# Substitutions in a minibinder against UPF0102 protein KDE34_10815

The target is UPF0102 protein KDE34_10815 from an Anaerolineales bacterium.

Target sequence: MAERRQLGQWGERYAAQMLAGKGYRLLAQNWRCPAGEMDLIMQDGDALVFVEVKTRRGGWPGSPESALTEAKVTRLFAIVEHYLLQHDLSEECEWRVDAVAVELAADGTLRRCQHWPALSLDG

Starting binder sequence: ERKYLSKEAKKRFKKLARRLRKKGNKEAAVGVRYFAFLSNVLLAQGSPGAEEKGEKVVEKIIKETGLSPEDEKELLKLYELFVKKLKQ

Predicted complex (target, then binder):
Amino acid sequence: MAERRQLGQWGERYAAQMLAGKGYRLLAQNWRCPAGEMDLIMQDGDALVFVEVKTRRGGWPGSPESALTEAKVTRLFAIVEHYLLQHDLSEECEWRVDAVAVELAADGTLRRCQHWPALSLDG
Amino acid sequence: ERKYLSKEAKKRFKKLARRLRKKGNKEAAVGVRYFAFLSNVLLAQGSPGAEEKGEKVVEKIIKETGLSPEDEKELLKLYELFVKKLKQ
Repeated sequence: MAERRQLGQWGERYAAQMLAGKGYRLLAQNWRCPAGEMDLIMQDGDALVFVEVKTRRGGWPGSPESALTEAKVTRLFAIVEHYLLQHDLSEECEWRVDAVAVELAADGTLRRCQHWPALSLDG
Repeated sequence: ERKYLSKEAKKRFKKLARRLRKKGNKEAAVGVRYFAFLSNVLLAQGSPGAEEKGEKVVEKIIKETGLSPEDEKELLKLYELFVKKLKQ
């Protein structure tokens, strides 16, 4: 339990640093609302970027980004709506949801970090 | 490789959602914004069954939110644009 939590926190920090290297600015980490939690919220120019981070030791059986279920999409949308409302942001605000997959080898070394800019800025 | 709604389609989605909210149909406005988001996810994933998933959402909006004929027509047009992009 503590190991999984530490792994996820490490993956989130790594993802935030990687995205910062691409020019994104961190606005929030582990942001919570009644609909759930968002791993990272960042700014890419004029766009808000809501980032789902998945971290795992060992190989992935397939692309983790392709496994976004309708239920997960619904929850992500609800989280975005809460964030926009809480910060008095217009529904015209440019936003998107991105995914980052962080894969570690069994010994903890980084195997792969893949960023999937999933959606348009007009989301 | 990755697909997204066209710039024109995105503008029409936003316009419809705004019009519905201005009319006081907040549930439909939320539904339309959700459909726009889902459409981009489905296009980006290229998942099987994307057309049917989009249809289900559109049918739910129509069934549950009391759209005017004008608004329903626009929503159905947006669905057609999504399907067209999906099949390109």

All structures and outcomes here are computed predictions, and none has been tested experimentally.

Round 1. The starting binder gets lysine in place of Arg2, Tyr4 and Arg33. Arg2 hydrogen-bonds to the backbone of target Pro117 and Ala118, and Tyr4 rests on Ala118. Arg33, on helix 2, lies against target Phe77 and forms salt bridges with Glu81 and Glu91. Computed binding goes down sharply, and the variant cannot be placed reliably on the target. Lysine keeps arginine's charge but lacks its flat, hydrogen-bonding guanidinium group, which may matter here, though the three substitutions cannot be separated.

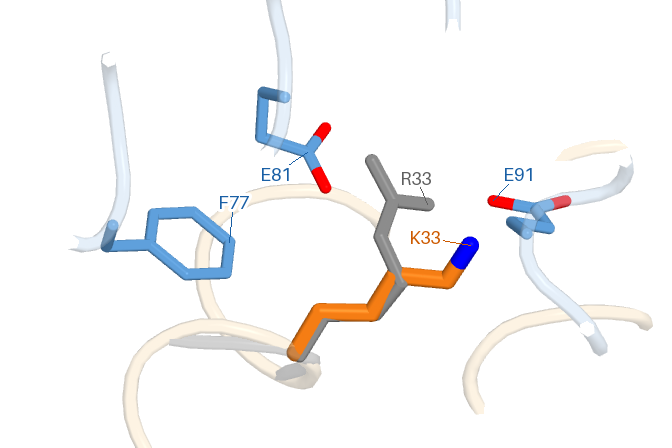
Lysine (orange) in place of binder Arg33 (gray), overlaid on the earlier pose, with target Phe77, Glu81 and Glu91 in blue. The close-ups each come from a single predicted structure, whose polar contacts are dashed; the text counts only contacts that most of the models share.

Round 2. This round puts lysine in place of Tyr34, phenylalanine in place of Gln45 and glutamate in place of the binder's Leu76. Tyr34 touches target Phe77 and hydrogen-bonds to Thr74, Gln45 bonds to the backbone of target Leu68, and binder Leu76 has no lasting contact. The variant scores below the starting design. The binder shifts, with Phe45 against target Pro64, Glu65 and Trp116, while Lys34 still touches Thr74 and Phi77's ring. The lost hydrogen bonds may account for the decline, along with broken salt bridges to target Glu81 and Glu94.

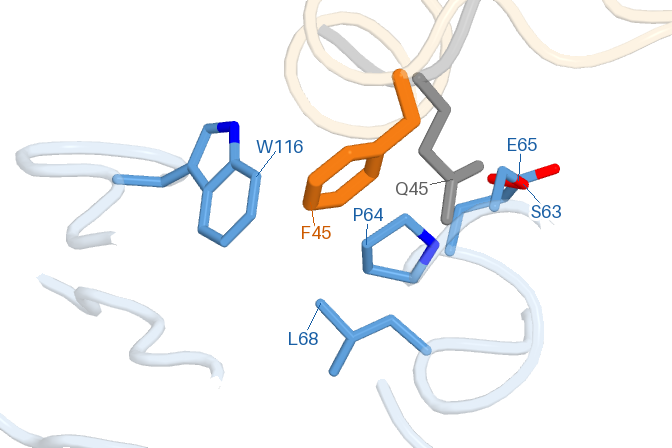
Phenylalanine in place of binder Gln45, overlaid in the new pose, with target Pro64, Glu65, Leu68 and Trp116.

Round 3. Helix 2 takes tryptophan in place of Phe37, alanine in place of Asn40 and phenylalanine in place of Gln45. Phe37 sits in a hydrophobic pocket of target Val73, Leu76, Phe77, Trp95, Val97 and Leu119. Asn40 grazes target Leu119 and Ser120, and Gln45 has its bond to Leu68. The set is predicted to impair binding. Trp37 keeps most of the pocket contacts, Ala40 meets target Leu121, and Phe45 lies on target Glu65, Leu68 and Leu119. As in round 2, the missing Gln45 hydrogen bond is a possible cause.

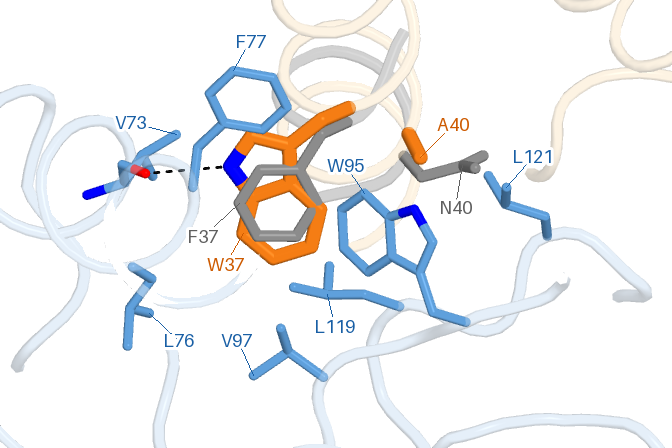
Tryptophan and alanine in place of binder Phe37 and Asn40, with target Val73, Leu76, Phe77, Trp95, Val97, Leu119 and Leu121.

Round 4. The only substitution is isoleucine in place of Arg2, the binder loop residue that bonds to the target backbone at Pro117 and Ala118. Predicted affinity decreases steeply. Ile2 merely brushes target Ser63, the binder moves, and its Arg33 loses the salt bridge to target Glu81. Isoleucine apparently gives up the hydrogen bonds and offers little in return.

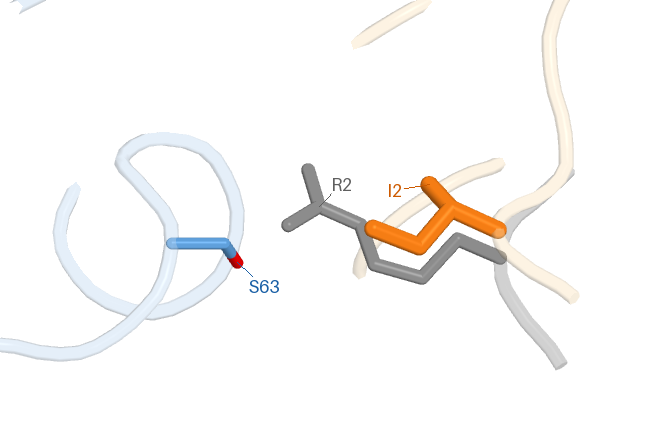
Isoleucine in place of binder Arg2, overlaid in the new pose, with target Ser63.

Round 5. Next comes phenylalanine in place of Arg2, with the same backbone hydrogen bonds at stake. This variant is predicted to bind worse than the starting design, which remains the current lead. The new ring rests against target Trp116, which may be why it costs less than isoleucine does.

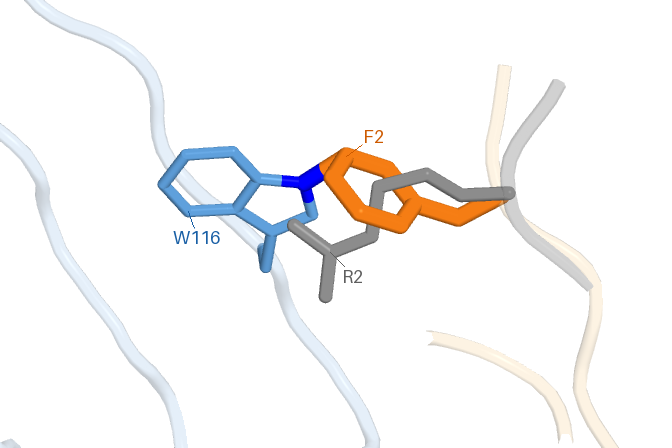
Phenylalanine in place of binder Arg2, overlaid in the new pose, with target Trp116.

Round 6. Serine goes in place of Tyr4, which touches target Ala118, and tyrosine in place of Arg18, a helix 1 residue paired with target Glu92. Computed binding is about unchanged, and neither substitution is kept. Ser4 has no lasting contact, and Tyr18 lies on target Ser90 and Glu91. As the binder resettles, its Arg21 gains a salt bridge to target Glu81 while its Tyr34 leaves target Thr74, so gains and losses may cancel.

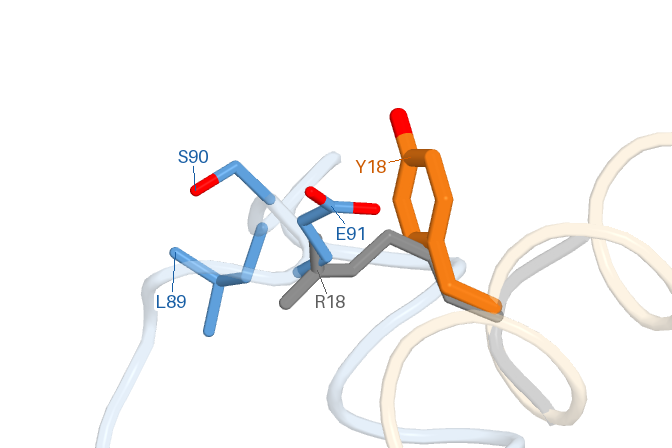
Tyrosine in place of binder Arg18, overlaid in the new pose, with target Leu89, Ser90 and Glu91.

Round 7. Lysine in place of Tyr4 is combined with tyrosine in place of Ala36. Tyr4 leans on target Ala118, whereas Ala36, on helix 2, makes no consistent contact. The pair is predicted to improve binding, and this variant becomes the current lead. Lys4 has no regular partner, but Tyr36 reaches target Asp122 and binder Arg2 now touches target Glu65. The larger side chain plausibly extends the interface toward the target's C-terminal tail, although Tyr36 is not tested alone.

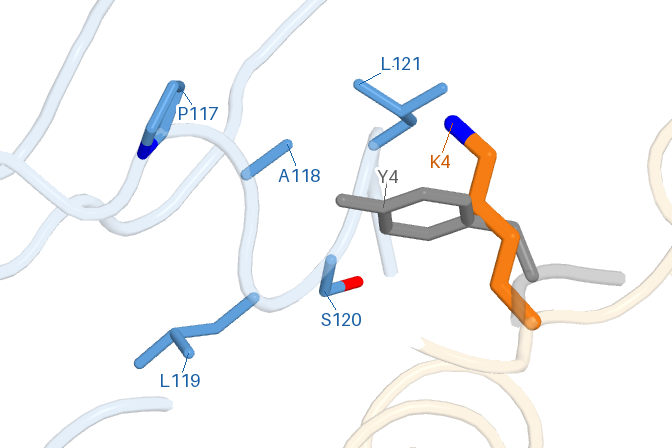
Lysine in place of binder Tyr4, with target residues Pro117 through Leu121.

Round 8. The new lead receives glycine in place of Lys4 and glutamate in place of Lys10. Lys4 is largely free of the target, while Lys10, on helix 1, forms salt bridges with target Glu94 and Asp122. The variant scores far below the current lead. Neither new residue holds on to the target, and the binder shifts, separating its Arg2 from target Glu65. Reversing a charge beside acidic residues is the likely problem, though glycine may also loosen the loop.

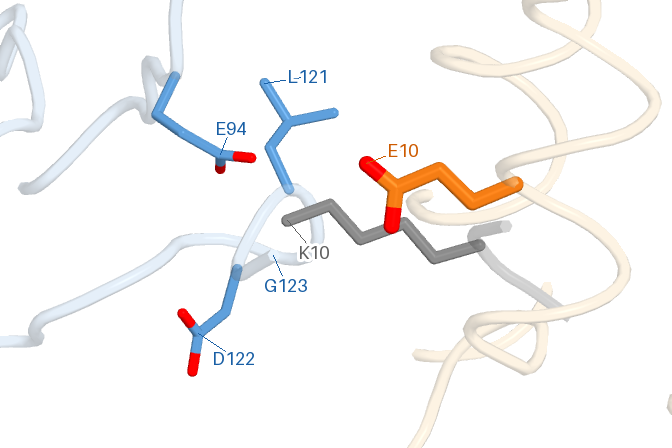
Glutamate in place of binder Lys10, with target Glu94, Leu121, Asp122 and Gly123.

Round 9. Proline is tried in place of Arg2, which by now has a salt bridge to target Glu65 as well as its bonds to Pro117 and Ala118. Predicted affinity increases, and the proline is carried forward. Pro2 simply rests on target Ser120, so the contacts do not explain the gain. The arginine's bonds are evidently dispensable in this design, and proline may compensate by stiffening the loop in a way that isoleucine and phenylalanine cannot.

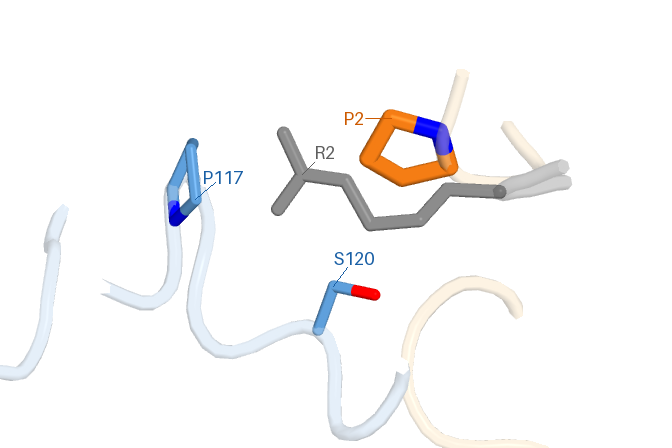
Proline in place of binder Arg2, overlaid in the new pose, with target Pro117 and Ser120.

Round 10. On helix 2, serine goes in place of Ala44, whose methyl group touches target Ser120. Computed binding goes down a long way. Ser44 fails to keep that contact, although binder Tyr36 gains a hydrogen bond to target Asp122. Serine is more polar and less favorable in a helix, which may contribute, but the contacts hardly account for so large an effect.

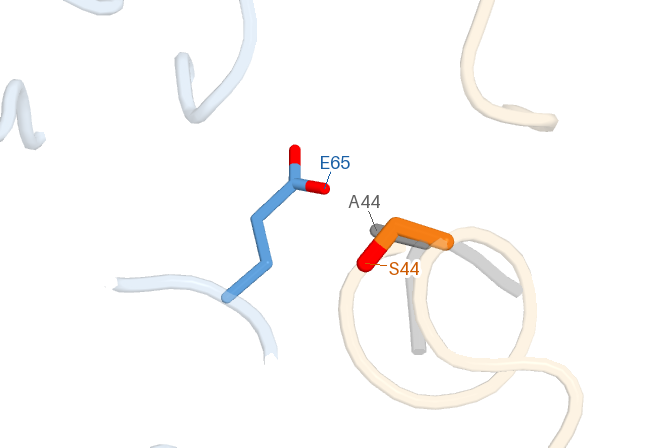
Serine in place of binder Ala44, overlaid in the new pose, with target Glu65.

Round 11. The substitutions are lysine in place of Val30, alanine in place of Ser39 and proline in place of Ser47. Val30 lies against target Phe77, Ser39 has no lasting contact, and Ser47, in a loop, skims target Ser66. The variant scores below the current lead. Lys30 still touches Phe77, Ala39 and Pro47 find no partner, and binder Arg33 loses its hydrogen bond to the backbone of target Glu91. That loss or a loop constrained by proline could be responsible.

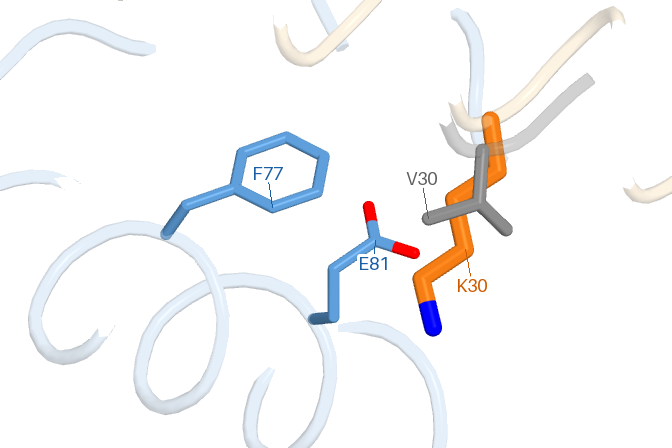
Lysine in place of binder Val30, with target Phe77 and Glu81.

Round 12. Lysine in place of Val30, beside target Phe77, returns with lysine in place of Phe13, a helix 1 residue without a regular target contact. Predicted affinity stays about level, and the current lead stands. Lys30 keeps the Phe77 contact, Lys13 adds none, and Arg33 again loses its backbone bond. Unless Lys13 is compensating, this suggests that the decline in round 11 comes from Ala39 or Pro47.

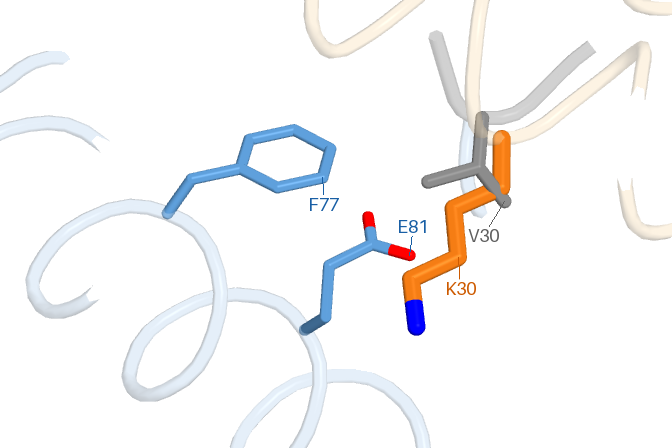
Target Phe77 and Glu81, shown with lysine in place of binder Val30.

Round 13. Isoleucine in place of Phe37 is paired with phenylalanine in place of Ala44. Phe37 occupies the target pocket around Phe77 and Trp95, and Ala44 sits against target Ser120. The variant is predicted to bind far worse, and no dependable binding arrangement emerges. A branched aliphatic side chain may fill the pocket poorly, or a ring at position 44 may be too bulky for a close approach.

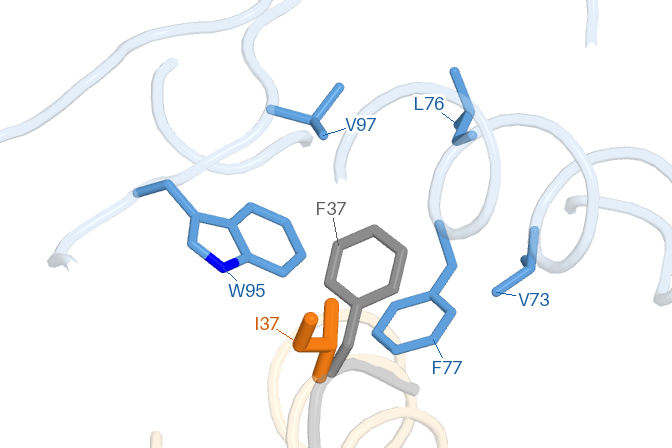
Isoleucine in place of binder Phe37, overlaid on the earlier pose, with target Val73, Leu76, Phe77, Trp95 and Val97.

Round 14. This round tests lysine in place of Arg33 and threonine in place of Tyr34. Both old side chains lie on target Phe77, with Arg33 also bridging to Glu81 and Glu91, and Tyr34 touching Val73 and hydrogen-bonding to Thr74. The pair is predicted to impair binding severely, leaving the binder's position uncertain. The shorter side chains probably cannot reproduce this mix of packing and polar contacts. Lys33 also features in round 1, but it is isolated in neither case.

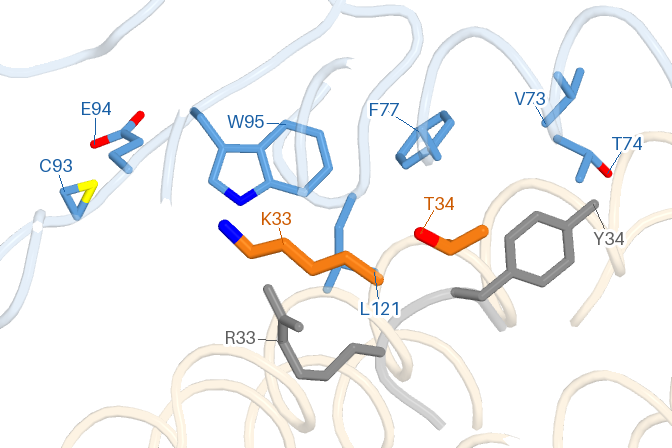
Lysine and threonine in place of binder Arg33 and Tyr34, with target residues including Val73, Thr74, Phe77 and Trp95.

Round 15. The binder takes lysine in place of Phe13, alanine in place of Ser39 and glutamate in place of Gly46. None of the old residues touches the target consistently. Computed binding goes up greatly, and all three substitutions pass into the current lead. Lys13 just grazes target Gly123, and the other two make no lasting contact. Elsewhere, binder Lys4 gains a salt bridge to target Asp122, and Phe37 adds contacts with target Leu121 and Gly123. The benefit may be indirect, with a steadier helix 2 and adjoining loop helping to seat the target's tail. Lys13 and Ala39 bring no net gain in their earlier combinations, but that does not establish Glu46 as the cause.

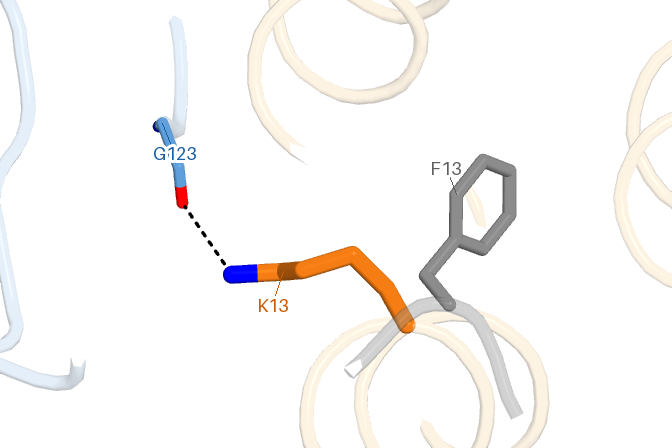
Lysine in place of binder Phe13, with target Gly123.

Round 16. Tyrosine goes in place of Asn40, which now hydrogen-bonds to the backbone of target Asp122. The variant scores far below the current lead and has no well-defined position on the target. The large ring probably both removes the amide's hydrogen bond and crowds the target's tail.

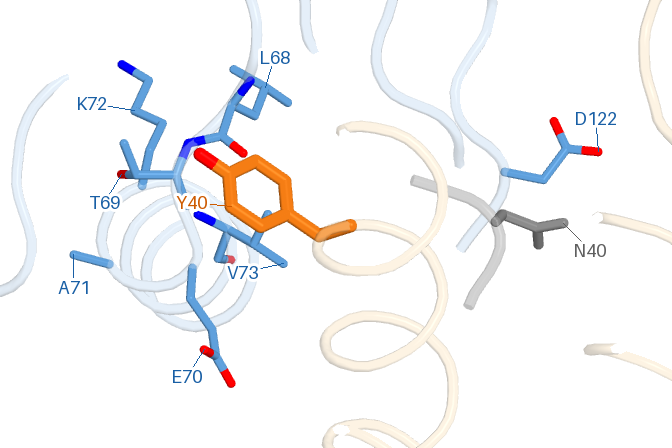
Tyrosine in place of binder Asn40, overlaid on the earlier pose, with target Leu68 through Val73 and Asp122.

The best design overall comes from round 15 and is predicted to bind far better than the start. It carries Lys4 and Tyr36 from round 7, Pro2 from round 9, and Lys13, Ala39 and Glu46 from round 15.

Final binder sequence: EPKKLSKEAKKRKKKLARRLRKKGNKEAAVGVRYFYFLANVLLAQESPGAEEKGEKVVEKIIKETGLSPEDEKELLKLYELFVKKLKQ

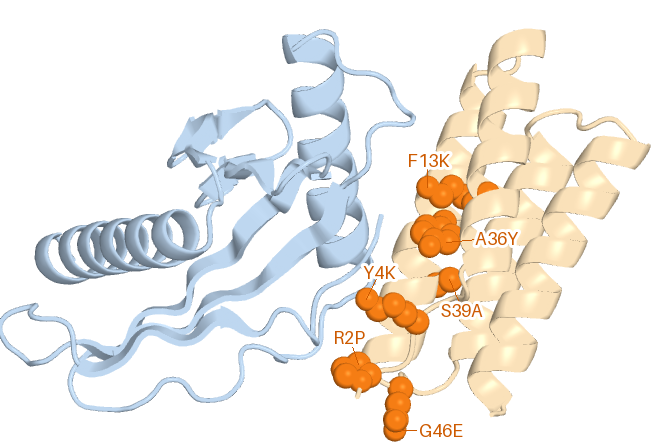
The final complex, with the target pale blue, the binder pale orange and the side chains that differ from the start as orange spheres.

Against this target, the predictions favor a binder whose helix 2 puts phenylalanine at position 37 into the pocket of target Val73, Leu76, Phe77, Trp95 and Val97, supported by the binder's hydrophobic Val30, Leu38 and Val41. Around that core they favor side chains that make specific polar contacts: Arg33 to target Glu81 and Glu91, Tyr34 to target Thr74, and the amides of Asn40 and Gln45 to the target backbone. Positive charge suits the acidic edge, where binder Lys4, Lys10, Lys14, Arg18 and Arg21 meet target Glu92, Glu94 and Asp122. Near the target's tail, the favored binder has proline at position 2, tyrosine at 36 and alanine at 44.

The clearest things to avoid, each predicted to impair binding on its own, are isoleucine or phenylalanine at binder position 2, tyrosine at 40 and serine at 44. With less certainty, because these substitutions come in combinations, the predictions also disfavor an acid at position 10, phenylalanine at 45, and the replacements tried for Arg33, Tyr34 and Phe37.